Target, the response regulator receiver modulated diguanylate cyclase from Magnetospirillum: MVMTDPIRILIVDDEPANIQILHAAVSPLGPVQFARSGEQALKLARANPPDVVLLDVVMPDLDGFAVTRALRADPATAGMMVVLVSGSSADADVECGLESGADDFIAKPVAPALIRQRVRLLAELAHRRR

Starting nanobody, numbered sequentially along the chain like the target: QVQLQESGGGLVQAGGSLRLSCAASGRTFSIGKMGWFRQAPGKEREFVATVYWSSGSTVYADFVKGRFTLSRDNAKNMVYLQMNSLKPEDTAVYYCGAIDLLSRRYPASYYQYWGQGTQVTVSS

A model of the two together, with the target as the first chain:
């Protein structure tokens, strides 16, 4: 079964240019919300729950690991699918991201076809759980 | 897209050993992790072990406790489960599962591709 419903996506990155890149890649999949800080991301995730969160690791207030841990700690957001997006693909950084509870870790620069494929897969898995 | 085929199941006496194999074919370059599950009649498919494809890191369910060893051969797109010190409680259909993601979610609902299963029967 192929999921055809629009996918609700939250992009979190403190750099507007990075948000624009990810938005262009994933906007065909469904509605997109934007957050420019970790605190804003947590607020939006609770208020308008996304299916998938695309979350930059390096941010000045809360880094992506801290945001992921916070999402997992709250039952209302614990089930959200989280993709960490990073300028690093070192094994230690990937392991740290997965330890925080992330579902995927993607290195920059992000290939549009790859991110769309991963977002679709994650949304499908989230749907099976429900 | 990815096809998985298990082999190596059979009947063995308690205390014995079996080696299960899983061959992956198709678009295998995208596999993030691959592993084994088992299902006894009337029960849900239970996580046994998984290996992260690129790094070779392995994760085992608590009940395994050193009796099973998971290994991989990336060149042949194969994963192996060496099962030692088998007990009647290990009797189940063993399934190979895989997914394109690297997540630390291990329940069967988080795996994308499945084989048809191979029966393991451990007699007392």
């Amino acid at each position: 079964m192929v999921m055809t419903d629009p996918i609700r996506i939250l992009i979190v990155d403190d750099e507007p240019a990075n948000i624009q890149i990810l938005h262009a890649a994933v906007s065909p999949l469904g509605p997109v919300q934007f957050a420019r800080s970790g605190e804003q991301a947590l607020k939006l995730a609770r208020a308008n729950p996304p299916d998938v969160v695309l979350l930059d690791v390096v941010m000045p207030d809360l880094d992506g690991f801290a945001v992921t841990r916070a999402l997992r700690a709250d039952p209302a957001t614990a089930g959200m699918m989280v993709v960490l997006v990073s300028g690093s693909s070192a094994d230690a950084d990937v392991e740290c991201g997965l330890e925080s509870g992330a579902d995927d870790f993607i290195a920059k620069p992000v290939a549009p076809a790859l991110i769309r494929q991963r977002v679709r897969l994650l949304a499908e898995l989230a749907h099976r759980r429900r | 897209q990815v096809q998985l085929q298990e082999s190596g199941g059979g009947l063995v006496q308690a205390g014995g050993s079996l080696r299960l194999s899983c061959a992956a074919s198709g678009r295998t370059f995208s596999i993030g992790k691959m592993g084994w599950f088992r299902q006894a009649p009337g029960k849900e498919r239970e996580f046994v072990a998984t290996v992260y494809w690129s790094s070779g890191s392995t994760v085992y369910a608590d009940f395994v406790k050193g009796r099973f060893t998971l290994s991989r051969d990336n060149a042949k797109n194969m994963v192996y489960l060496q099962m030692n010190s088998l007990k009647p409680e290990d009797t189940a259909v063993y399934y190979c599962g895989a997914i394109d993601l690297l997540s630390r979610r291990y329940p069967a609902s988080y795996y994308q591709y499945w084989g048809q299963g191979t029966q393991v029967t451990v007699s007392s």

All structures and effects on binding described here were computed, and none was measured.

## Design 1: L101->F

The predicted effect of L101->F on binding was a reduction relative to the template, the best design so far and here the starting nanobody. The binder's L101, in CDR3, lay against target D104 on a strand and target L121 and L122 on a helix. With phenylalanine, the binder could not be placed reliably. A rigid aromatic ring may have fitted this site less well than leucine.

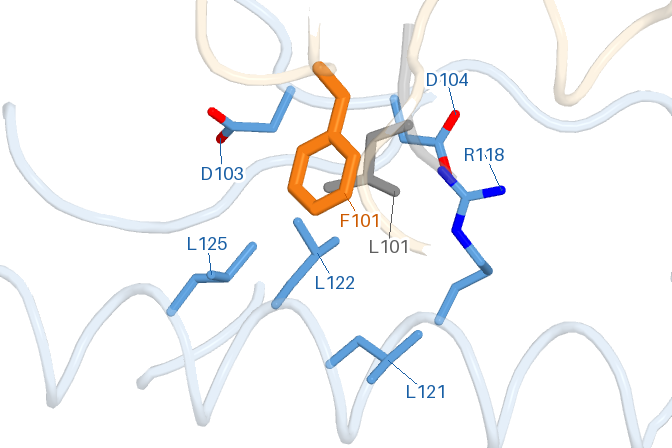
L101->F near target D104, L121 and L122, with the old side chain gray, the new one orange and target residues blue. These views use one predicted model apiece and draw its polar contacts as dashes; a bond that most other predictions lack is treated as absent in the text.

## Design 2: R104->F

With R104->F, we saw looser predicted binding. The binder's R104, in CDR3, had rested on target L98 and E99, and the variant had no dependable pose. Arginine offers a greasy stem to a leucine and a positive tip to a glutamate, whereas phenylalanine could presumably serve only the first.

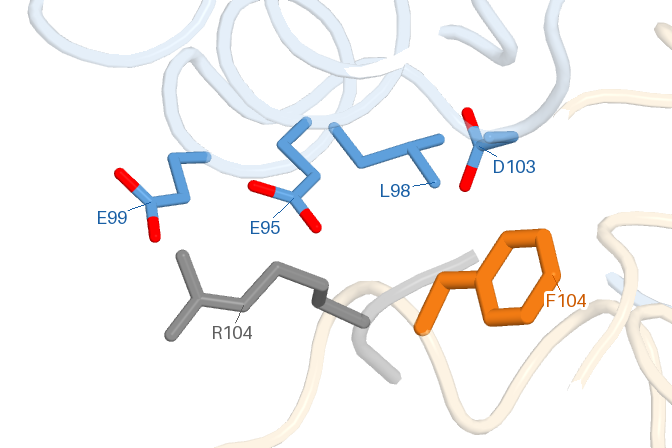
R104->F with target E95, L98 and E99.

## Design 3: L101->K

For L101->K, the computed verdict was an impaired binder. Leucine's contacts with target D104, L121 and L122 gave way to an uncertain pose. Lysine might have paired with the aspartate, but placing a charge beside two leucines probably cost more than it returned.

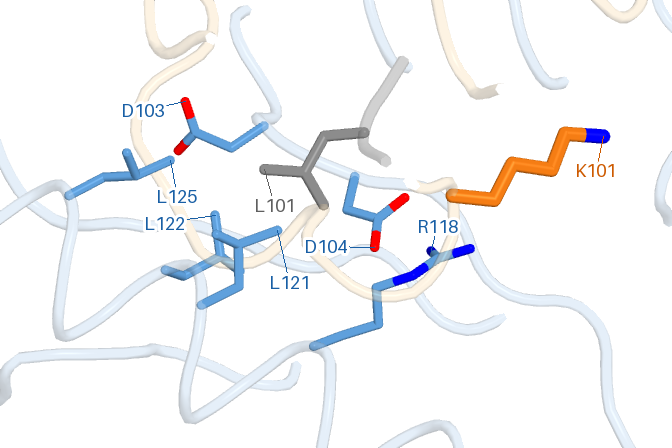
L101->K laid onto the template's pose, with target D104, L121 and L122.

## Design 4: I99->L

Against the target, I99->L made for an essentially unchanged binder in the prediction. The binder's I99, in CDR3, only grazed target L121 and L125, and leucine grazed just L125, while binder L101 gained contact with target R118. Exchanging similar side chains at the rim seemed to matter little, and the template was retained.

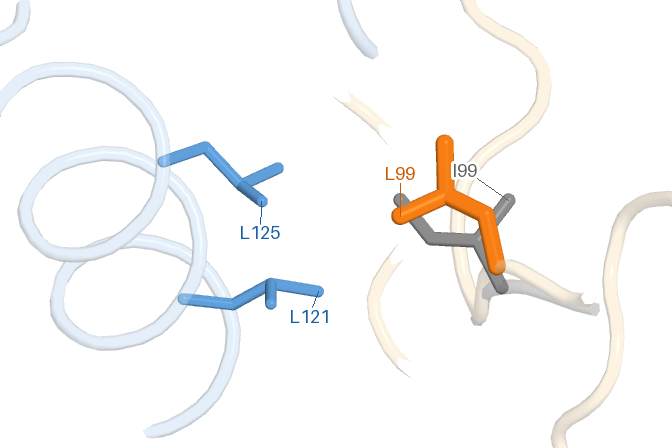
I99->L with target L121 and L125.

## Design 5: I99->T

When I99->T was introduced, predicted binding improved greatly, and this design became the template. Threonine gave up isoleucine's faint contacts and made no lasting ones of its own. Elsewhere, binder I31 in CDR1 settled onto target V94 and F105, and binder S54 in CDR2 reached target D91. Binder R105 lost its salt bridge and packing with target D103, but also moved away from the like charge of target R72. The benefit was probably indirect, with the smaller, polar residue letting the loops seat differently.

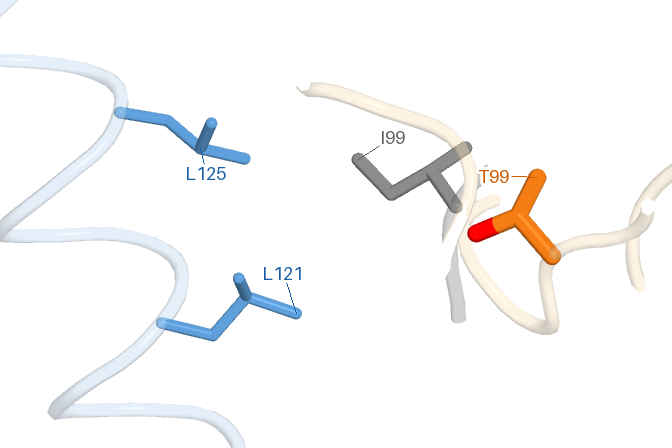
I99->T with target L121 and L125.

## Design 6: L102->R

Of the template and the L102->R variant, the template was by far the better predicted binder. The binder's L102, in CDR3, nestled among target V94, G97, L98 and F105, and formed a backbone-to-backbone hydrogen bond with target D103. Arginine left no trustworthy pose, plausibly because this hydrophobic site could not accommodate a long, charged side chain.

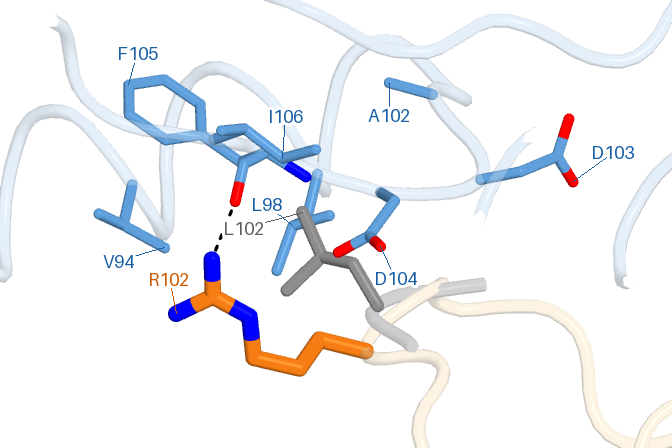
L102->R with target V94, L98, D103 and F105.

## Design 7: L101->N

The computed effect of L101->N was a large reduction in binding. Where leucine had covered target D104, L121 and L122, asparagine gave no reliable placement. It resembles leucine in outline but is polar, which suggested that the site required hydrophobic character as well as shape.

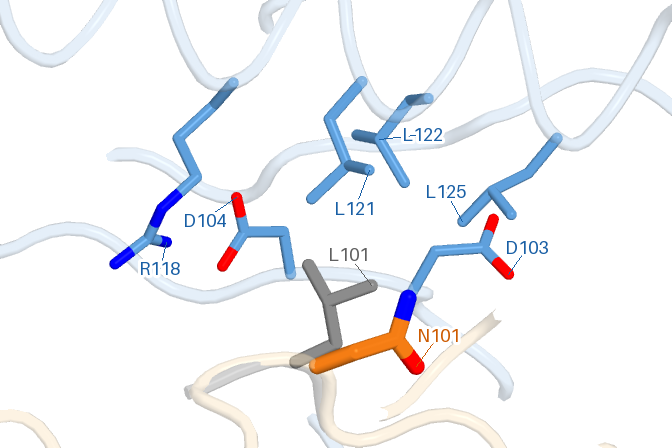
L101->N laid onto the template's pose, with target D104, L121 and L122.

## Design 8: S54->N

Introducing S54->N loosened the modelled binding. The binder's S54 touched target D91 and V94 on the same helix, while asparagine touched only V94. Binder I31 also lost target F105, and binder R104 lost a salt bridge to target E99. The larger side chain may have nudged the neighbouring loops out of position.

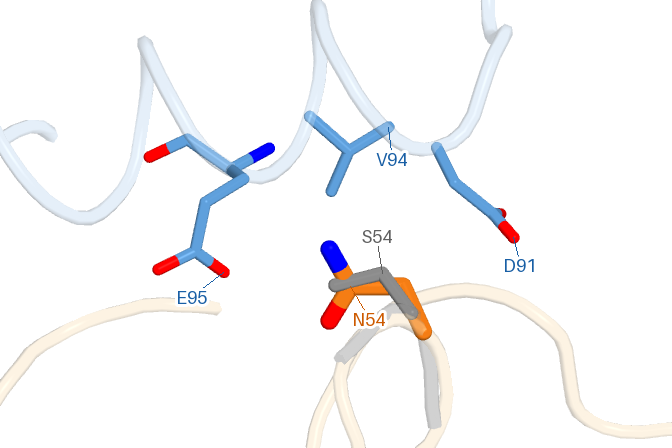
S54->N with target D91, V94 and E95.

## Design 9: Y110->M

The prediction for Y110->M was an impaired binder. At this CDR3 position, both tyrosine and methionine lay against target L125, and the variant even added a hydrogen bond between binder S103 and target D103. The contacts did not explain the decline, although a flat ring may cover this surface better than a flexible chain.

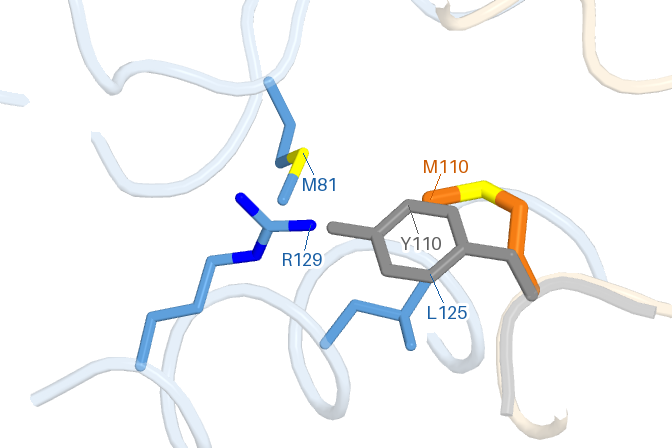
Y110->M with target M81, L125 and R129.

## Design 10: S55->G

S55->G made for a better predicted binder and was carried into the template alongside T99. The binder's S55, in CDR2, had packed against and hydrogen-bonded to target E95, and glycine bonded to that glutamate through its backbone. Binder S54 traded packing on target D91 for a hydrogen bond, and binder S103 gained one to target D103, although binder R104 lost its salt bridge to target E99. Glycine's freedom of conformation may have let CDR2 aim its polar groups better at the acidic helix.

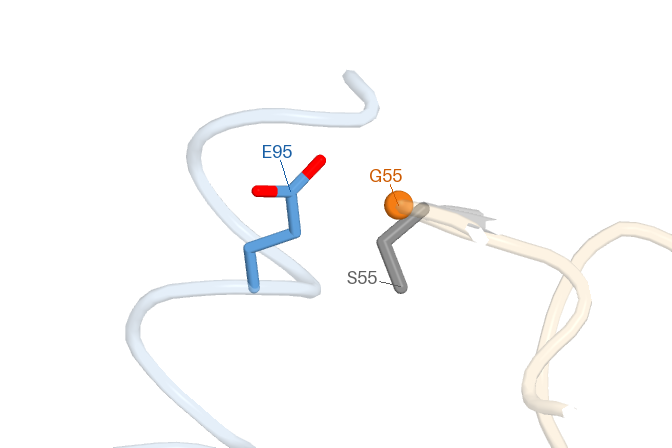
S55->G with target E95.

## Design 11: Y52->D

With Y52->D in the binder, binding was predicted to weaken sharply. Y52, in CDR2, had leaned on target L98, and the aspartate variant had no well-defined pose. The mutation removed an aromatic surface and brought negative charge toward a helix already carrying target D91, E95 and E99. Either could have contributed.

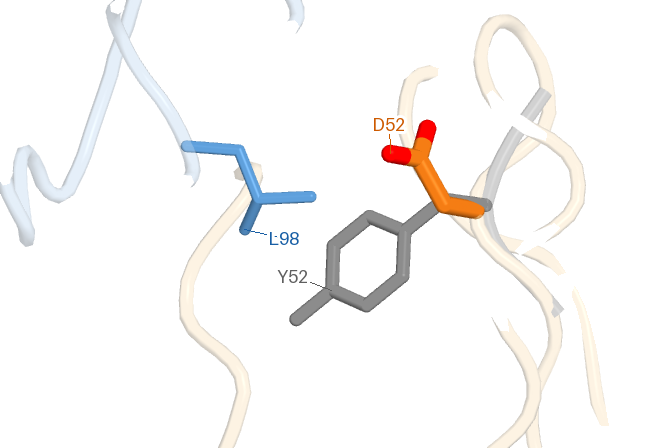
Y52->D laid onto the template's pose, with target L98.

## Design 12: Y110->W

Between the template and the Y110->W variant, neither was the clearly better predicted binder, so tyrosine stayed. Tyrosine now touched target M81 and L125, and tryptophan extended this to target D103 and L122. Binder R105 gained a salt bridge to target D103, but approached the positive target R72 and lost its packing on target R129. Binder S103 also lost a hydrogen bond to target D103. The larger ring was tolerated, its gains apparently offset by the losses.

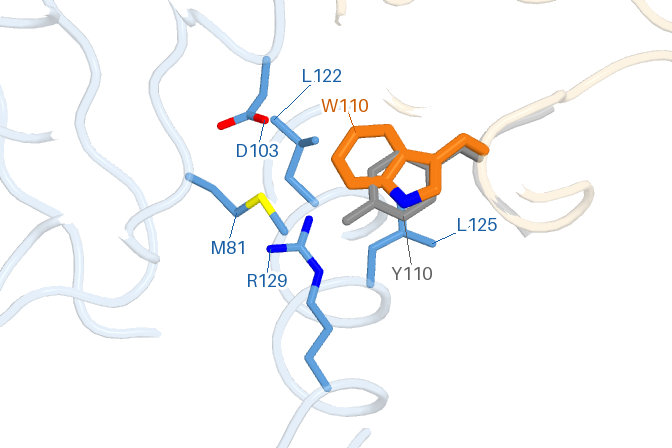
Y110->W with target M81, D103, L122 and L125.

## Design 13: S103->R

The effect of S103->R was a reduction in predicted binding. The binder's S103, in CDR3, held the target's loop residue D103 through a backbone-to-backbone hydrogen bond, a second hydrogen bond and packing. Arginine replaced both bonds with a salt bridge, but pressed against target R72 and came near target R129, while binder R105 lost its packing on R129. The salt bridge apparently could not compensate for the lost bonds and the nearby positive charges.

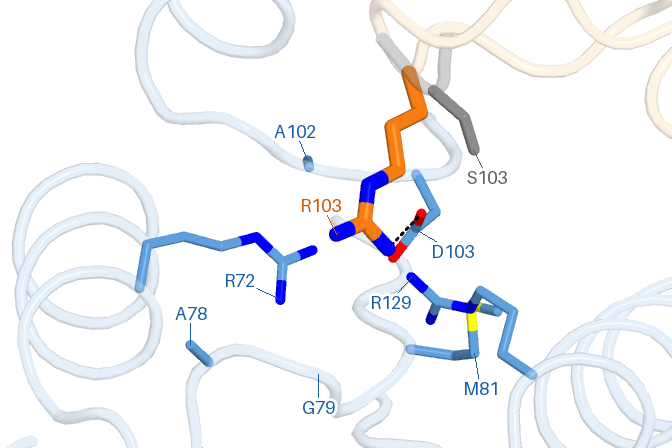
S103->R with target R72, D103 and R129.

## Design 14: L101->V

With L101->V, we saw much looser computed binding. Leucine's packing on target D104, L121 and L122 dwindled to glancing contacts with target D103, L121, L122 and L125. Binder I31 lost target V94, and binder R105 lost its packing on target R129 and neared target R72. Valine is hydrophobic but was probably too short. Together with phenylalanine, lysine and asparagine, it pointed to a site selective for both size and chemistry.

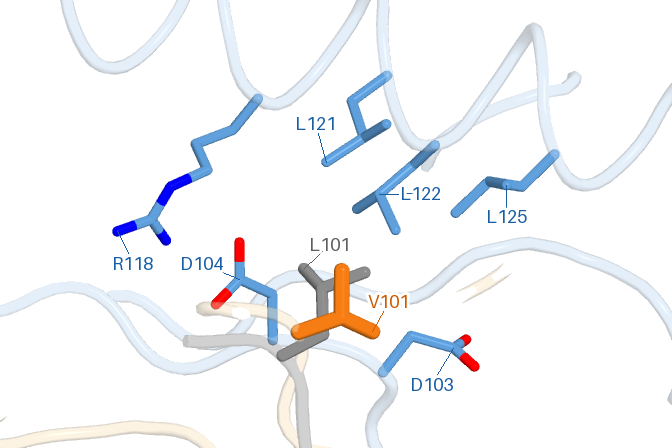
L101->V with target D104, L121, L122 and L125.

## Design 15: S103->L

For S103->L, the modelled verdict was a severely impaired binder. Leucine kept the backbone bond and packing with target D103 but lost serine's second hydrogen bond. Next door, binder L102 left target V94 and L98 for target D104, and binder R104 left target L98 and approached target R72. As with arginine, a bulky replacement for this small polar residue seemed to disturb its CDR3 neighbours.

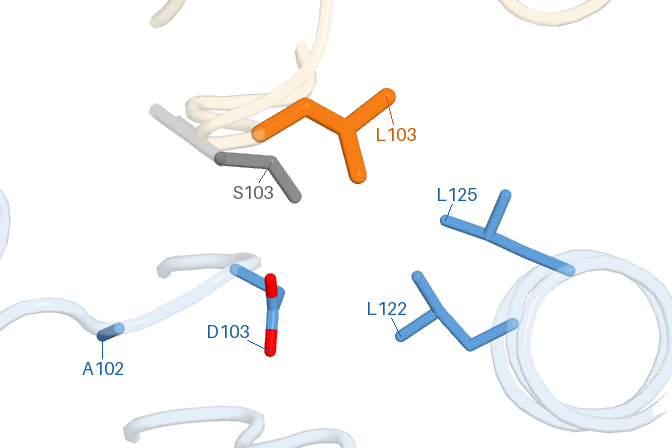
S103->L with target A102, D103, L122 and L125.

## Design 16: L102->S

Against the target, L102->S made for a far worse predicted binder. Leucine had contacted target V94, L98 and F105 and bonded to the backbone of target D103, whereas serine yielded no credible pose. Serine has the same backbone groups, so the missing hydrophobic bulk was the likely cause.

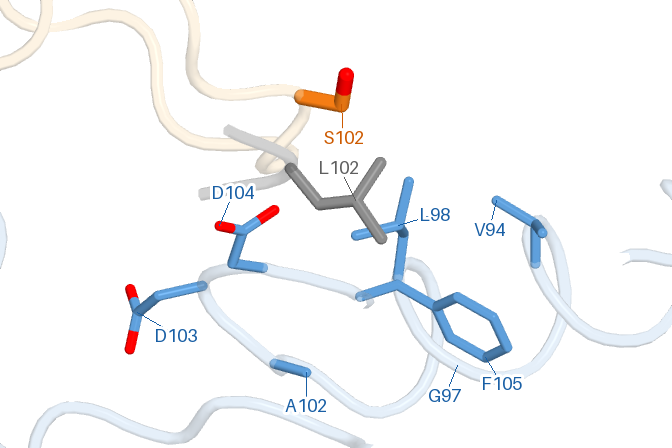
L102->S with target V94, L98, D103 and F105.

## Design 17: Y110->L

When Y110->L was introduced, computed binding weakened. Leucine kept tyrosine's contact with target L125 but not with target M81. Binder L101 exchanged target L122 for R118, and binder S54 lost its hydrogen bond to target D91. With methionine also worse and tryptophan level, the position appeared to prefer an aromatic ring.

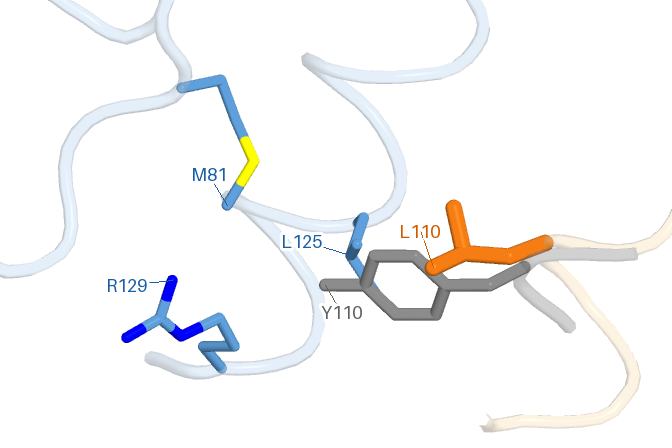
Y110->L with target M81, L125 and R129.

## Design 18: L102->I

Of the template and the L102->I variant, the better predicted binder was the variant, which became the new template. Isoleucine preserved the backbone bond to target D103, but its packing shifted from target V94, L98 and F105 to target G97, A102, D103 and D104. Binder S54 regained packing on target D91, while binder S103 lost its second hydrogen bond to target D103. Unlike arginine or serine, isoleucine kept leucine's size and hydrophobicity, and its branching near the backbone may have suited this strand-like pairing.

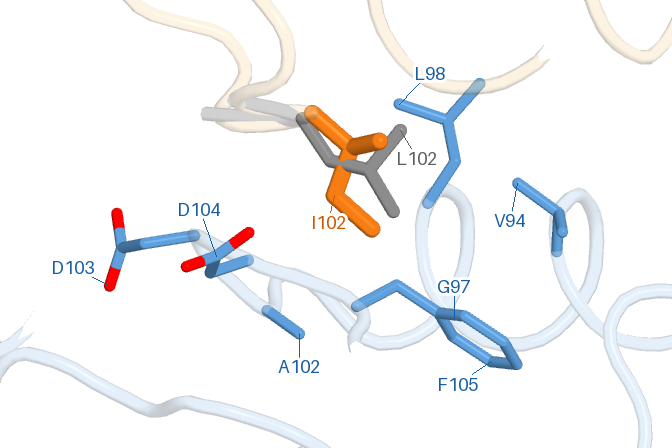
L102->I with target G97, A102, D103 and D104.

## The final design and the target's preferences

The best design overall carried S55->G, I99->T and L102->I. It had a confidently modelled interface and was predicted to bind far better than the starting nanobody.

Final sequence: QVQLQESGGGLVQAGGSLRLSCAASGRTFSIGKMGWFRQAPGKEREFVATVYWSGGSTVYADFVKGRFTLSRDNAKNMVYLQMNSLKPEDTAVYYCGATDLISRRYPASYYQYWGQGTQVTVSS

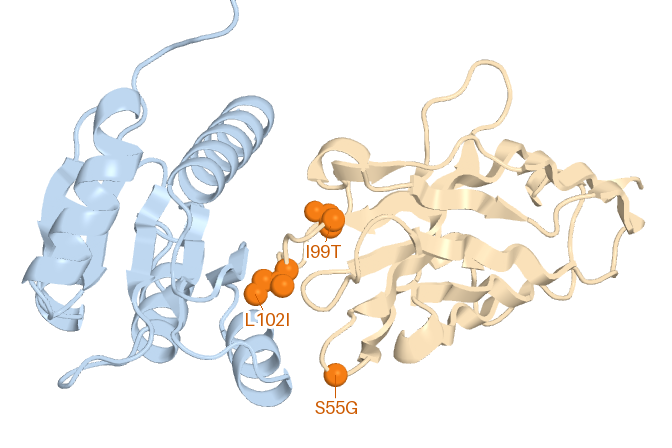
The whole final complex, with the target pale blue, the binder pale orange and the side chains that differ from the start as orange spheres.

The predictions favored an interface centred on binder positions 101 to 103. Position 101 did best with leucine against target D104, L121 and L122, and aromatic, shorter, polar and charged replacements all fell behind. Position 102 called for an aliphatic side chain, preferably isoleucine, and position 103 for a small serine. Both paired their backbones with target D103.

Around this core, the predictions favored tyrosine at binder position 52 and arginine at 104, both against target L98, and an aromatic ring at 110 over target L125. Small residues suited CDR2, with serine at 54 beside target D91 and glycine at 55. Threonine at 99 appeared to help indirectly. Binder I31 on target V94 and F105, binder D100 in a salt bridge with target R118, and binder Q112 on target L121 also supported the final interface, but were never varied.

The predictions argued against charged or polar side chains at binder positions 101 and 102, bulk at 103, aspartate at 52, and added positive charge near target R72 and R129.